A tryptophan, the only one in its chain, sits on a strand of the binding site of this bacterial YgiT-type zinc finger domain-containing protein. The site also takes in a second strand, one face of a helix, and loops bearing tyrosine and histidine.

The target sequence is: MSNNKTKYDYGKCHVCGEQMEERQIKQDFWLKGSLVVIEGVPAGVCPQCGEKVVRAEVGRQLATLVGNVKRARKARTISVPVLRYAKEVA

The starting design is an 81-residue minibinder: NKSYPFEVSDEYFEYLVLRIALRLFEEAKKLKIGETVTYYFRSKKGSRARVIWRRLSKKTLMLSLEFDSGTRLNIRFDNIQ

This is the structural model for those sequences.
């Protein structure tokens, strides 16, 4: 990894106007009974409100990764509890 | 889902998606707020999404997509030929 690359300018947040900063994020896709989480996604992130934006090429790469999740070797999984609001607050 | 003049194989469909992605700015400019689009994952199965926000400048387009599931994805397209 090189630190000499020119930083991409993600521009200002469309919600609050703050300059976005490059971060790595987690992006989830909830697809008809499946949850796929992709870590380490490069994105612009608003430091004030947390809005996130990916470049178009990253969006395409995310689609490819989600479409290939069954072929991913050694993908770790997590257990996620699913609660029903009405039963928990009654 | 559009019909093509010949049988669309999985390999050709993936190629078509990649070509659209490589021309993303011009195609994305056509999307309006409230418009429903299908966002294709690499597999044949697409997910419907609405354009809930957009901002166009001379060199960039930002789109905010909301999928039927409620998942959101904000995408920035650069006008780089």
């Amino acid at each position: 990894m090189s630190n000499n690359k020119t930083k991409y300018d993600y521009g200002k947040c469309h919600v609050c106007g703050e300059q976005m900063e490059e971060r790595q994020i987690k992006q989830d896709f909830w697809l008809k009974g499946s949850l796929v989480v992709i870590e380490g996604v490069p994105a612009g992130v608003c430091p004030q409100c947390g809005e996130k934006v990916v470049r178009a090429e990253v969006g395409r790469q995310l689609a490819t990764l989600v479409g290939n999740v069954k072929r991913a070797r050694k993908a770790r999984t997590i257990s996620v509890p699913v609660l029903r609001y009405a039963k928990e607050v009654a | 889902n559009k019909s093509y003049p010949f049988e669309v194989s999985d390999e050709y469909f993936e190629y078509l998606v990649l070509r659209i992605a490589l021309r993303l700015f011009e195609e994305a400019k056509k999307l309006k707020i409230g418009e429903t689009v299908t966002y294709y994952f690499r597999s044949k199965k697409g997910s419907r999404a609405r354009v809930i926000w957009r901002r166009l400048s001379k060199k960039t387009l930002m789109l905010s997509l909301e999928f039927d599931s409620g998942t959101r994805l904000n995408i920035r397209f650069d006008n780089i030929q």

None of these binders has been made or assayed, and every structure and outcome is computed rather than measured.

In the starting model, the binder's fourth strand pairs with a target strand, the backbones of binder Asn74 and Arg76 hydrogen bonding along the target's Val54 to Ala56 segment. Side chains along a strand point in alternating directions, so binder Leu73 and Ile75 lie on one face, with Asn74 and Arg76 on the other. The starting design is the first running best.

Trial 1, Arg72Lys + Asn74Tyr + Arg76Lys, underperforms the running best in silico. All three positions are on the pairing strand. Binder Arg72 only grazes target Gln27, but Asn74 hydrogen bonds to target Glu51 and the Lys52 backbone, and binder Arg76 to target Tyr8 and the backbone of Asp9 and Tyr10. Tyrosine probably cannot reproduce the bonds of a short amide. The variant cannot be placed reliably on the target, so its own contacts are unknown.

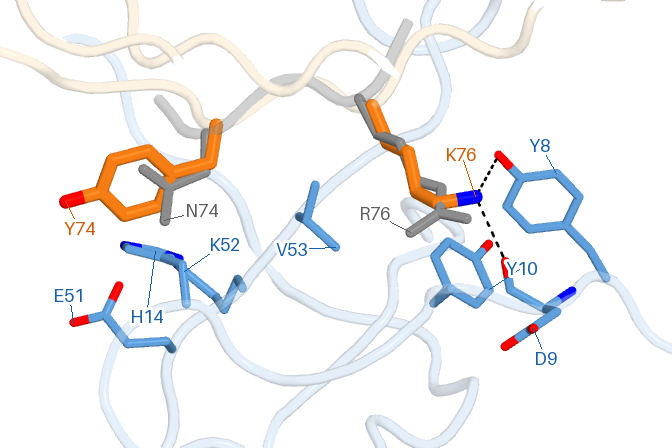
Arg76Lys and Asn74Tyr, with old side chains in gray, new ones in orange, and target residues including Tyr8, Tyr10 and Glu51 in blue. The close-ups each come from a single predicted structure, whose polar contacts are dashed; a bond that most other predictions lack is treated as absent in the text.

In trial 2, Leu24His + Ser69Ala + Leu73Asn is expected to reduce affinity sharply. Binder Leu73 rests against target Gln27 and Val54, and asparagine, though similar in size, offers a polar amide in place of hydrocarbon. Binder loop residue Ser69 hydrogen bonds to the backbone of target Trp30, while Leu24, in the first helix, has no regular partner. With no dependable model of the new complex, lost hydrophobic packing is a plausible cause.

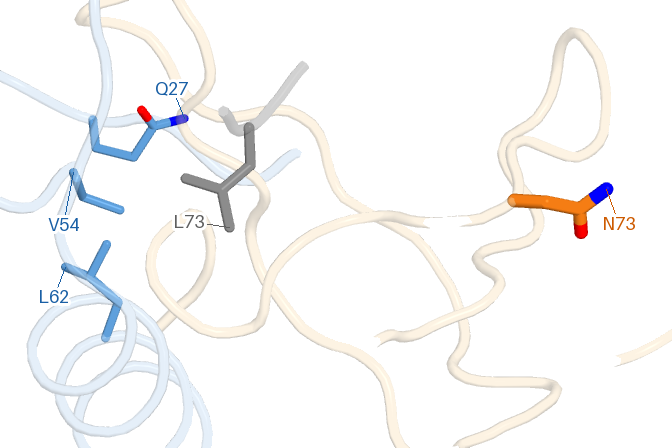
Leu73Asn, laid onto the earlier pose, beside target Gln27, Val54 and Leu62.

Trial 3 makes Tyr39Arg + Leu73Ala + Ile75Lys and underperforms by a wide margin in silico. Alanine cuts binder position 73 back to a methyl group, and lysine puts a charge where binder Ile75 meets target Ala56. Tyr39, on the binder's first strand, makes no lasting contact. No clear binding mode emerges, which suggests that this face of the pairing strand depends on nonpolar bulk.

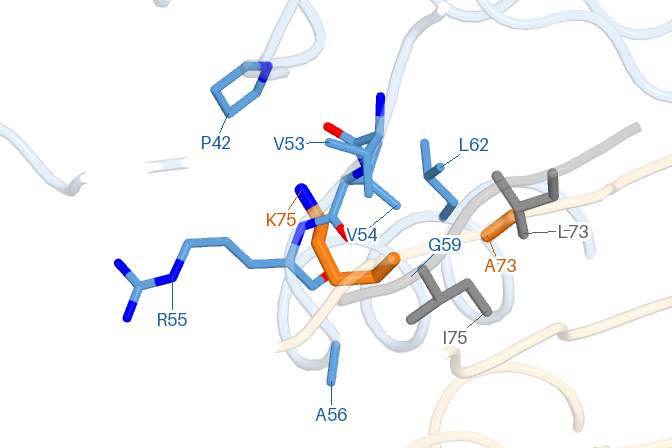
Ile75Lys and Leu73Ala, overlaid on the earlier pose, with target Val54, Ala56, Gly59 and Leu62.

Leu18Glu + Arg42His + Thr71His, trial 4, is expected to reduce affinity. Binder Thr71, on the pairing strand, lightly brushes the target from Gln27 to Trp30, and neither helical Leu18 nor first-strand Arg42 of the binder engages it consistently. The variant's placement is uncertain, and these faint contacts do not explain the result.

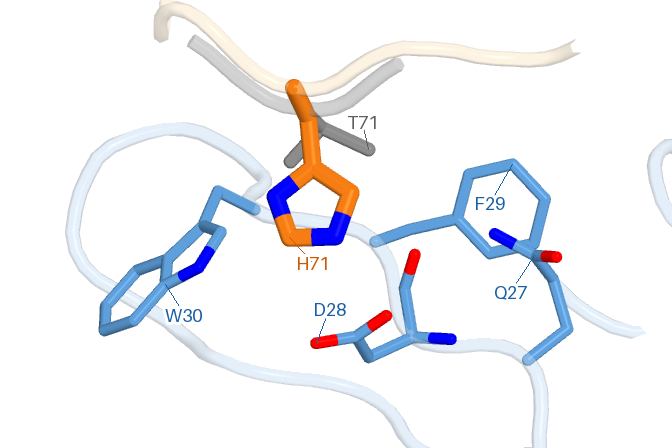
Thr71His beside target Gln27, Asp28, Phe29 and Trp30.

Trial 5 introduces Arg42Ser + Asn74Trp + Arg76Ser, which underperforms heavily in silico. Tryptophan replaces the small amide bonded to target Glu51 with a broad ring, while serine is probably too short to cover target Tyr8 and Tyr10 as the arginine does. Either could account for the absence of a convincing complex, and the change at binder position 42 cannot be judged separately.

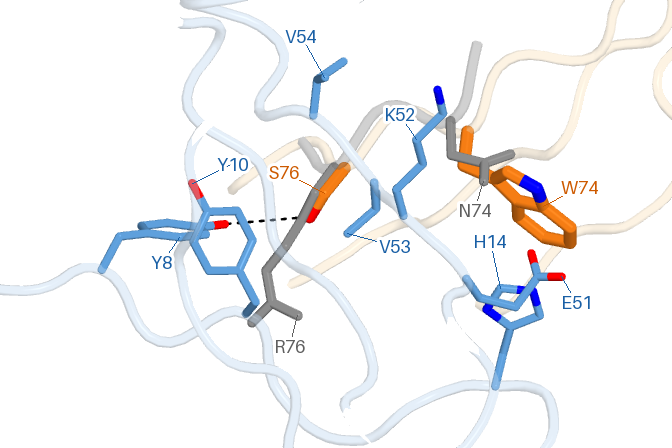
Arg76Ser and Asn74Trp with target Tyr8, Tyr10, Glu51 and Val53.

For trial 6, Ala21Trp + Phe41Met + Asn74Phe, a large reduction in affinity is expected. Phenylalanine has no side-chain donor or acceptor to offer target Glu51 or the Lys52 backbone. Binder Ala21 in the helix and Phe41 in the first strand lack persistent target contacts, although so large an increase in size at position 21 might disturb the binder's own fold. The new interface is too uncertain to distinguish these possibilities.

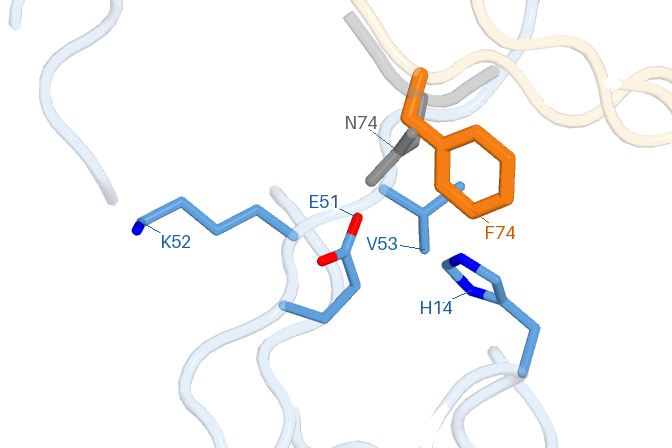
Asn74Phe among target His14, Glu51, Lys52 and Val53.

Trial 7, Leu24Ile + Ile75Tyr + Arg76Glu, greatly underperforms the running best in silico. Tyrosine brings a wide ring to the spot where binder Ile75 touches target Ala56. Glutamate reverses the charge at binder position 76, and a carboxylate is likely a poor neighbor for the target's tyrosine rings and backbone carbonyls. This reasoning rests on the old contacts, since the variant finds no well-defined position.

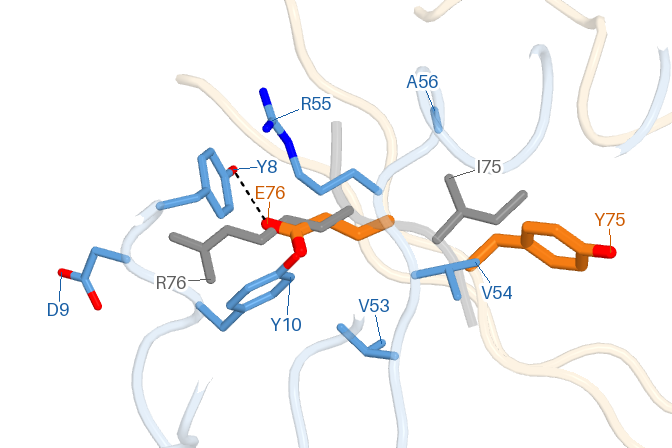
Arg76Glu and Ile75Tyr near target Tyr8, Asp9, Tyr10 and Ala56.

With Trp53Tyr + Arg76Tyr + Asn79Arg, trial 8 is expected to reduce affinity. Binder Trp53, on the second strand, lies against target His14, and tyrosine offers less surface. At binder position 76, a rigid ring may fit beside target Tyr8 and Tyr10 less easily than a flexible chain. Binder loop residue Asn79 has no fixed partner, and the new contacts cannot be read with confidence.

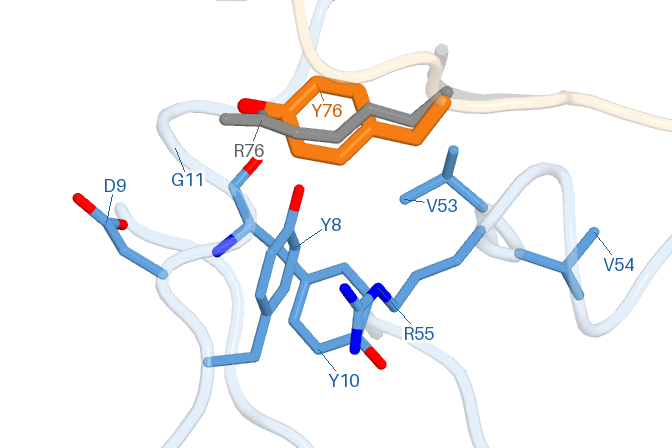
Arg76Tyr with target Tyr8, Tyr10, Val53 and Arg55.

Trial 9 combines Leu24Phe + Arg76Ile + Asp78Trp and underperforms severely in silico. Binder Asp78, in the loop after the pairing strand, hydrogen bonds to target Tyr8 and forms a salt bridge with target Arg55. Tryptophan removes that charge, while isoleucine sets a side chain branched close to the backbone at binder position 76. Without a trustworthy model of the complex, their effects cannot be separated.

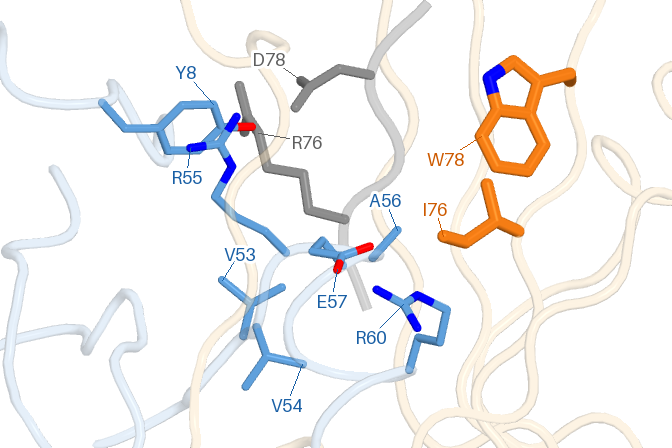
Arg76Ile and Asp78Trp, laid onto the earlier pose, with target Tyr8, Arg55 and Ala56.

In trial 10, Arg42Thr + Ile75Tyr + Asp78Ile is expected to reduce affinity greatly. Binder Arg42 has no stable target contact to lose. The other substitutions again place a ring by target Ala56 and remove the carboxylate paired with target Arg55. Crowding and a lost salt bridge are reasonable suspects, though the variant's orientation remains unresolved.

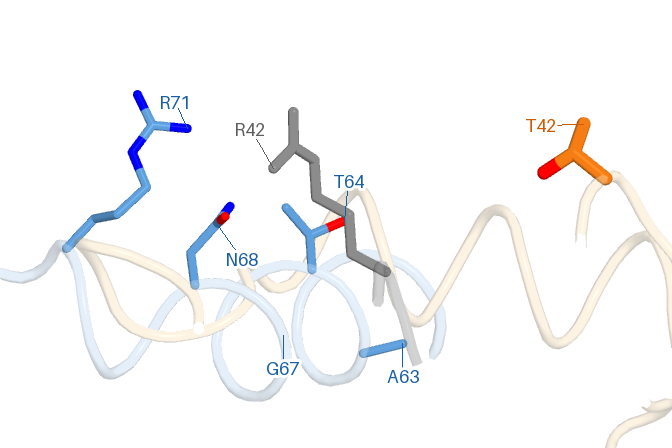
Arg42Thr, overlaid on the earlier pose, near target Ala63, Thr64, Gly67 and Asn68.

Phe41Thr + Arg72Val + Arg76Phe, trial 11, underperforms by a long way in silico. Of these binder residues, only Arg76 is closely engaged, and phenylalanine may fit as awkwardly by target Tyr8 and Tyr10 as tyrosine seems to. Threonine also takes hydrophobic bulk from the binder's first strand, which could loosen the fold. No credible bound arrangement is available to check either idea.

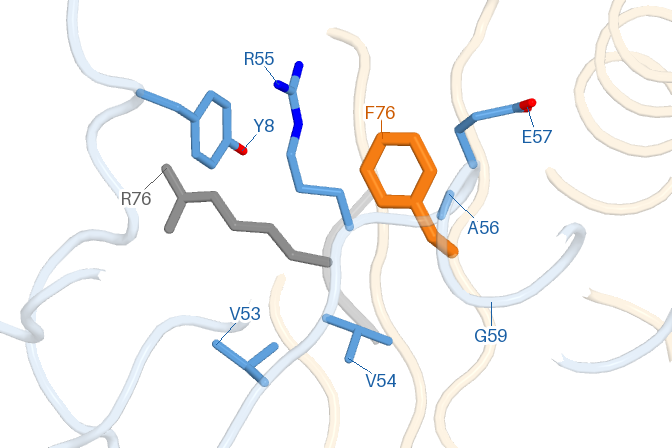
Arg76Phe, laid onto the earlier pose, beside target Tyr8, Val53, Arg55 and Ala56.

Trial 12 makes Glu11Lys + Tyr12Pro + Arg76Leu and outperforms the running best in silico. Binder Leu76 gives up the arginine's hydrogen bonds to the target's tyrosine loop, yet still nestles against Tyr8 and Tyr10 and keeps the backbone pairing with target Val54 and Ala56. Binder loop positions 11 and 12 have no regular target contact before or after. Elsewhere, binder Arg55 gains a hydrogen bond to the backbone of target Lys12, and binder Met62 meets target His14.

The arginine's polar bonds are thus dispensable in this setting, and shape may matter more. Leucine branches farther from the backbone than the isoleucine of trial 9 and might fit better, but both come with other substitutions, and proline could help by stiffening its loop. All three substitutions are carried forward.

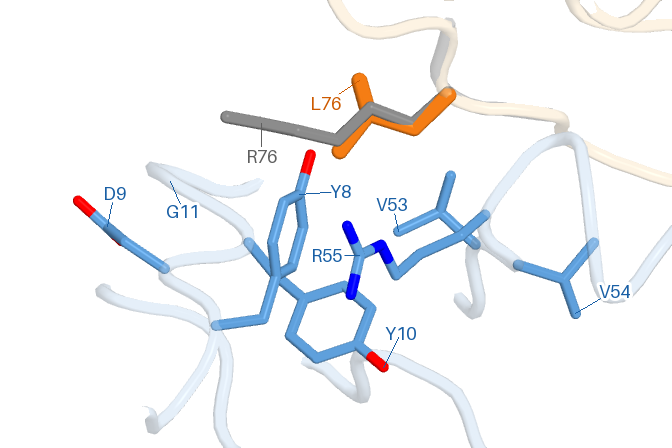
Arg76Leu with target Tyr8, Asp9, Tyr10 and Val54.

Trial 13, Phe41Trp + Arg42Gln + Ile75Trp, is expected to reduce affinity relative to the new running best. In that design, binder Phe41 touches target Phe29, Leu31, Ala63 and Val66, and binder Arg42 touches target Gly67. Neither replacement keeps these contacts. Binder Trp75 retains target Ala56 and reaches Gly59, but the binder shifts, its Tyr39 leaving target Gly59 and Ala63 and its Arg55 leaving target Lys12. The larger rings may lever the first strand away from the target helix.

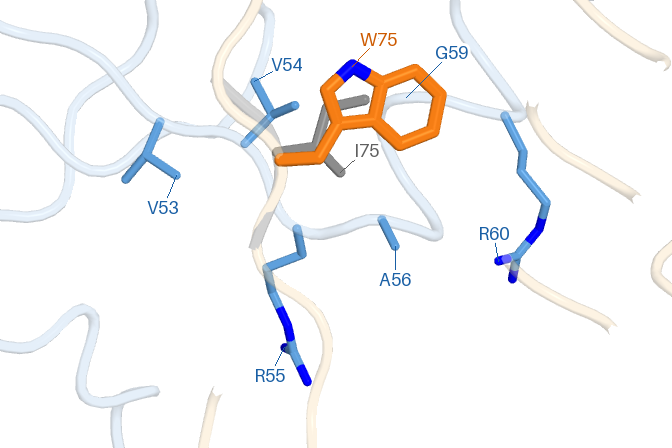
Ile75Trp beside target Val54, Ala56, Gly59 and Arg60.

In trial 14, Lys2Arg + Ser64Tyr + Asn74Lys strongly underperforms in silico. Lysine could in principle pair with target Glu51, but is probably too long to reproduce the asparagine's close hydrogen bonding. Tyrosine adds bulk on the binder's third strand, where Ser64 just skims target His14, and binder Lys2 has no consistent partner. The variant settles into no reliable position.

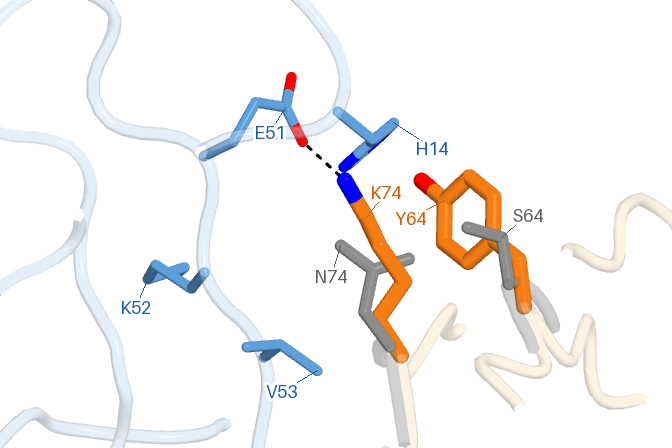
Asn74Lys and Ser64Tyr among target His14, Glu51, Lys52 and Val53.

Trial 15 introduces Ser69Val + Asn74Ala + Ile75Phe, which is expected to reduce affinity. Binder Ala74 keeps its contact with target Val53 and its backbone bond to Val54, but loses the bonds to Glu51 and Lys52. Binder Val69 no longer holds target Trp30, and binder Phe75 trades target Ala56 for Val54 and Gly59. As the binder moves, its Phe67 and Thr71 gain contacts along target Phe29 to Leu31, while its Tyr39 and Phe41 lose some of theirs. Because alanine adds no bulk, the result hints that the amide at position 74 matters in itself.

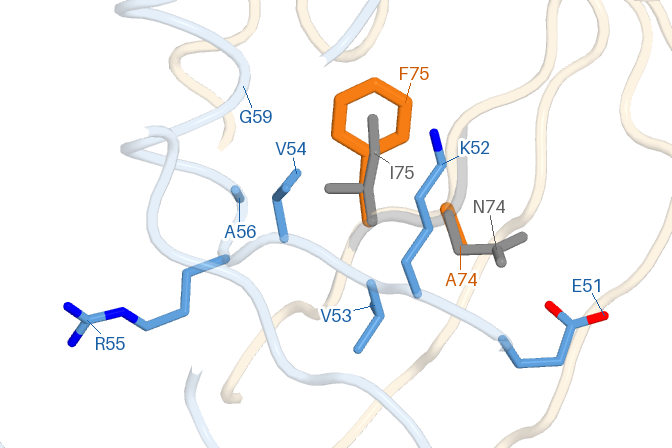
Asn74Ala and Ile75Phe with target Glu51, Val53, Val54 and Gly59.

Phe6Leu + Ala21Glu + Leu76Phe, trial 16, underperforms by a large margin in silico. An aromatic ring again takes binder position 76, displacing the leucine that lies against target Tyr8 and Tyr10, and again no dependable complex results. Binder Phe6 and Ala21 make no lasting target contact, although a new charge in the helix might affect the fold.

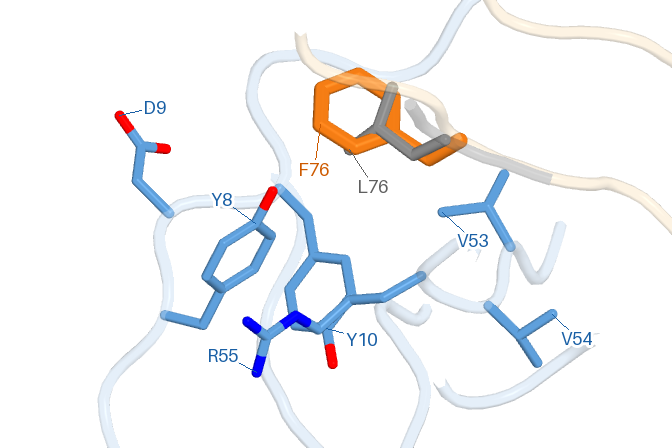
Leu76Phe near target Tyr8, Tyr10, Val53 and Arg55.

Trial 17, Ser47Met + Trp53Tyr + Asn74Tyr, is expected to reduce affinity steeply. On the binder's second strand, Ser47 only brushes target Leu31, while Trp53 leans on target His14. The variant shrinks that ring and once more removes the amide bonded to target Glu51. Its own contacts are undetermined, but the outcome agrees with the other replacements of Asn74.

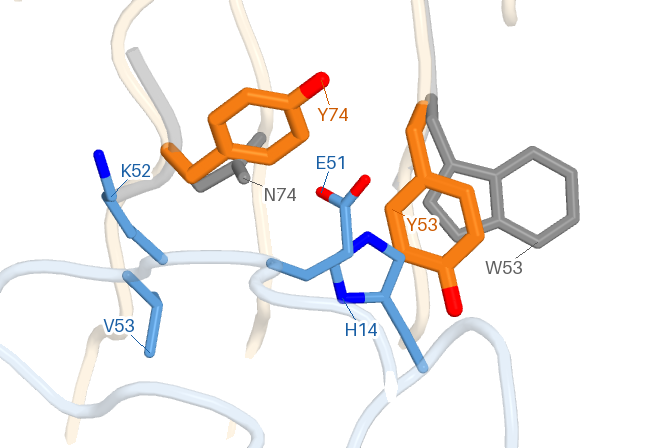
Asn74Tyr and Trp53Tyr with target His14, Glu51, Lys52 and Val53.

In trial 18, Lys11Glu + Ile33Pro + Ser47Lys far outperforms the running best in silico. The substituted binder residues do little directly: the restored Glu11 grazes target Lys32, loop position 33 remains without a target partner, and Lys47 loses the serine's slight touch on target Leu31. The binder as a whole repositions, however. Its Asp10 backbone now hydrogen bonds to target Lys32, and its Pro12 rests on target Leu31 and Lys32. In exchange, binder Tyr39 leaves target Gly59 and Ala63, and binder Phe41 leaves target Phe29.

Replacing a positive charge with a negative one may let the loop approach target Lys32, and Pro33 may steady the fold, but no variant isolates either effect. All three substitutions pass into the running best.

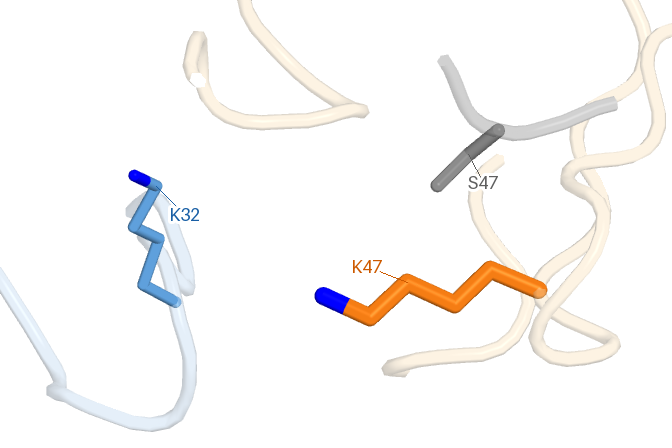
Ser47Lys, with the old binder laid onto the new pose, and target Lys32.

Trial 19 makes Tyr4Phe + Leu18Phe + Arg54Lys and is expected to leave affinity about the same. Binder Leu18 now lies against target Phe29 and Ala63, and phenylalanine keeps both while adding Leu62. Binder Thr71 also reaches target Phe29, but binder Lys54 loses the arginine's contact with target His14, and loop position 4 stays uninvolved. The gains and the loss may cancel, and the substitutions are not kept.

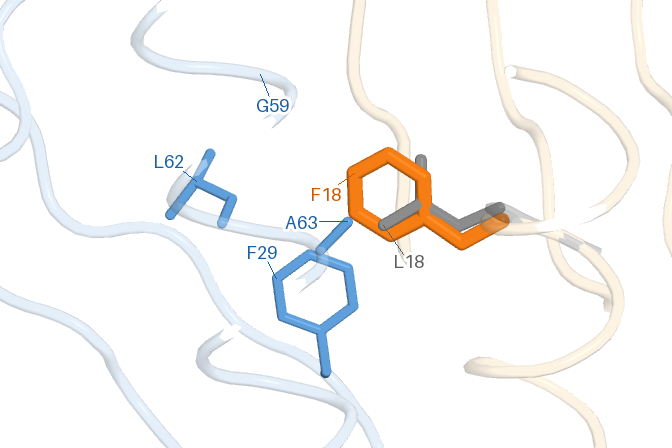
Leu18Phe among target Phe29, Gly59, Leu62 and Ala63.

The best design overall is that of trial 18. It differs from the start by Tyr12Pro + Ile33Pro + Ser47Lys + Arg76Leu, a combination expected to enhance affinity greatly. Its sequence is: NKSYPFEVSDEPFEYLVLRIALRLFEEAKKLKPGETVTYYFRSKKGKRARVIWRRLSKKTLMLSLEFDSGTRLNILFDNIQ

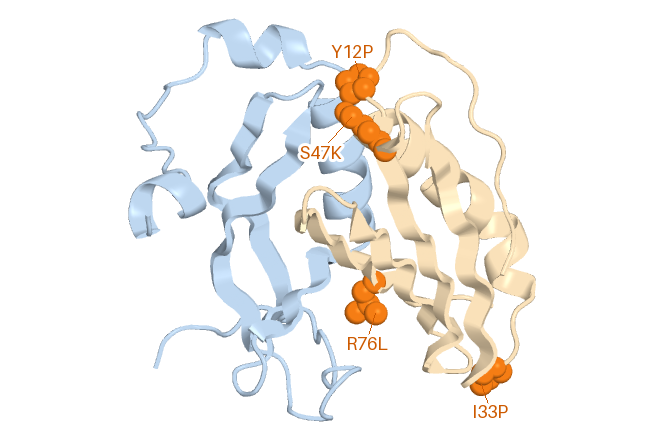
The whole final complex, with the target in pale blue, the binder in pale orange, and side chains that differ from the start as orange spheres.

For this target, the predictions favor a binder strand whose backbone pairs with target Val54 and Ala56 through positions 74 and 76. On one face they favor asparagine at 74, bonded to target Glu51 and the Lys52 backbone, and leucine at 76, against target Tyr8 and Tyr10. On the other they favor medium aliphatic side chains at 73 and 75, covering target Phe29, Val54, Gly59 and Leu62. Binder Asp78 follows with a hydrogen bond to target Tyr8. Around this strand, the best model sets a nonpolar residue at binder position 18, where leucine and phenylalanine both serve, and an acidic loop carrying Pro12 beside target Leu31 and Lys32.

The predictions disfavor replacing binder Asn74, a small or polar residue at 73, lysine or aromatic rings at 75, and hydrophobic residues at 78. At 76, aromatic residues, serine, glutamate, lysine and isoleucine appear only in designs that underperform. Since every trial changes several residues together, these preferences are inferred from patterns across variants.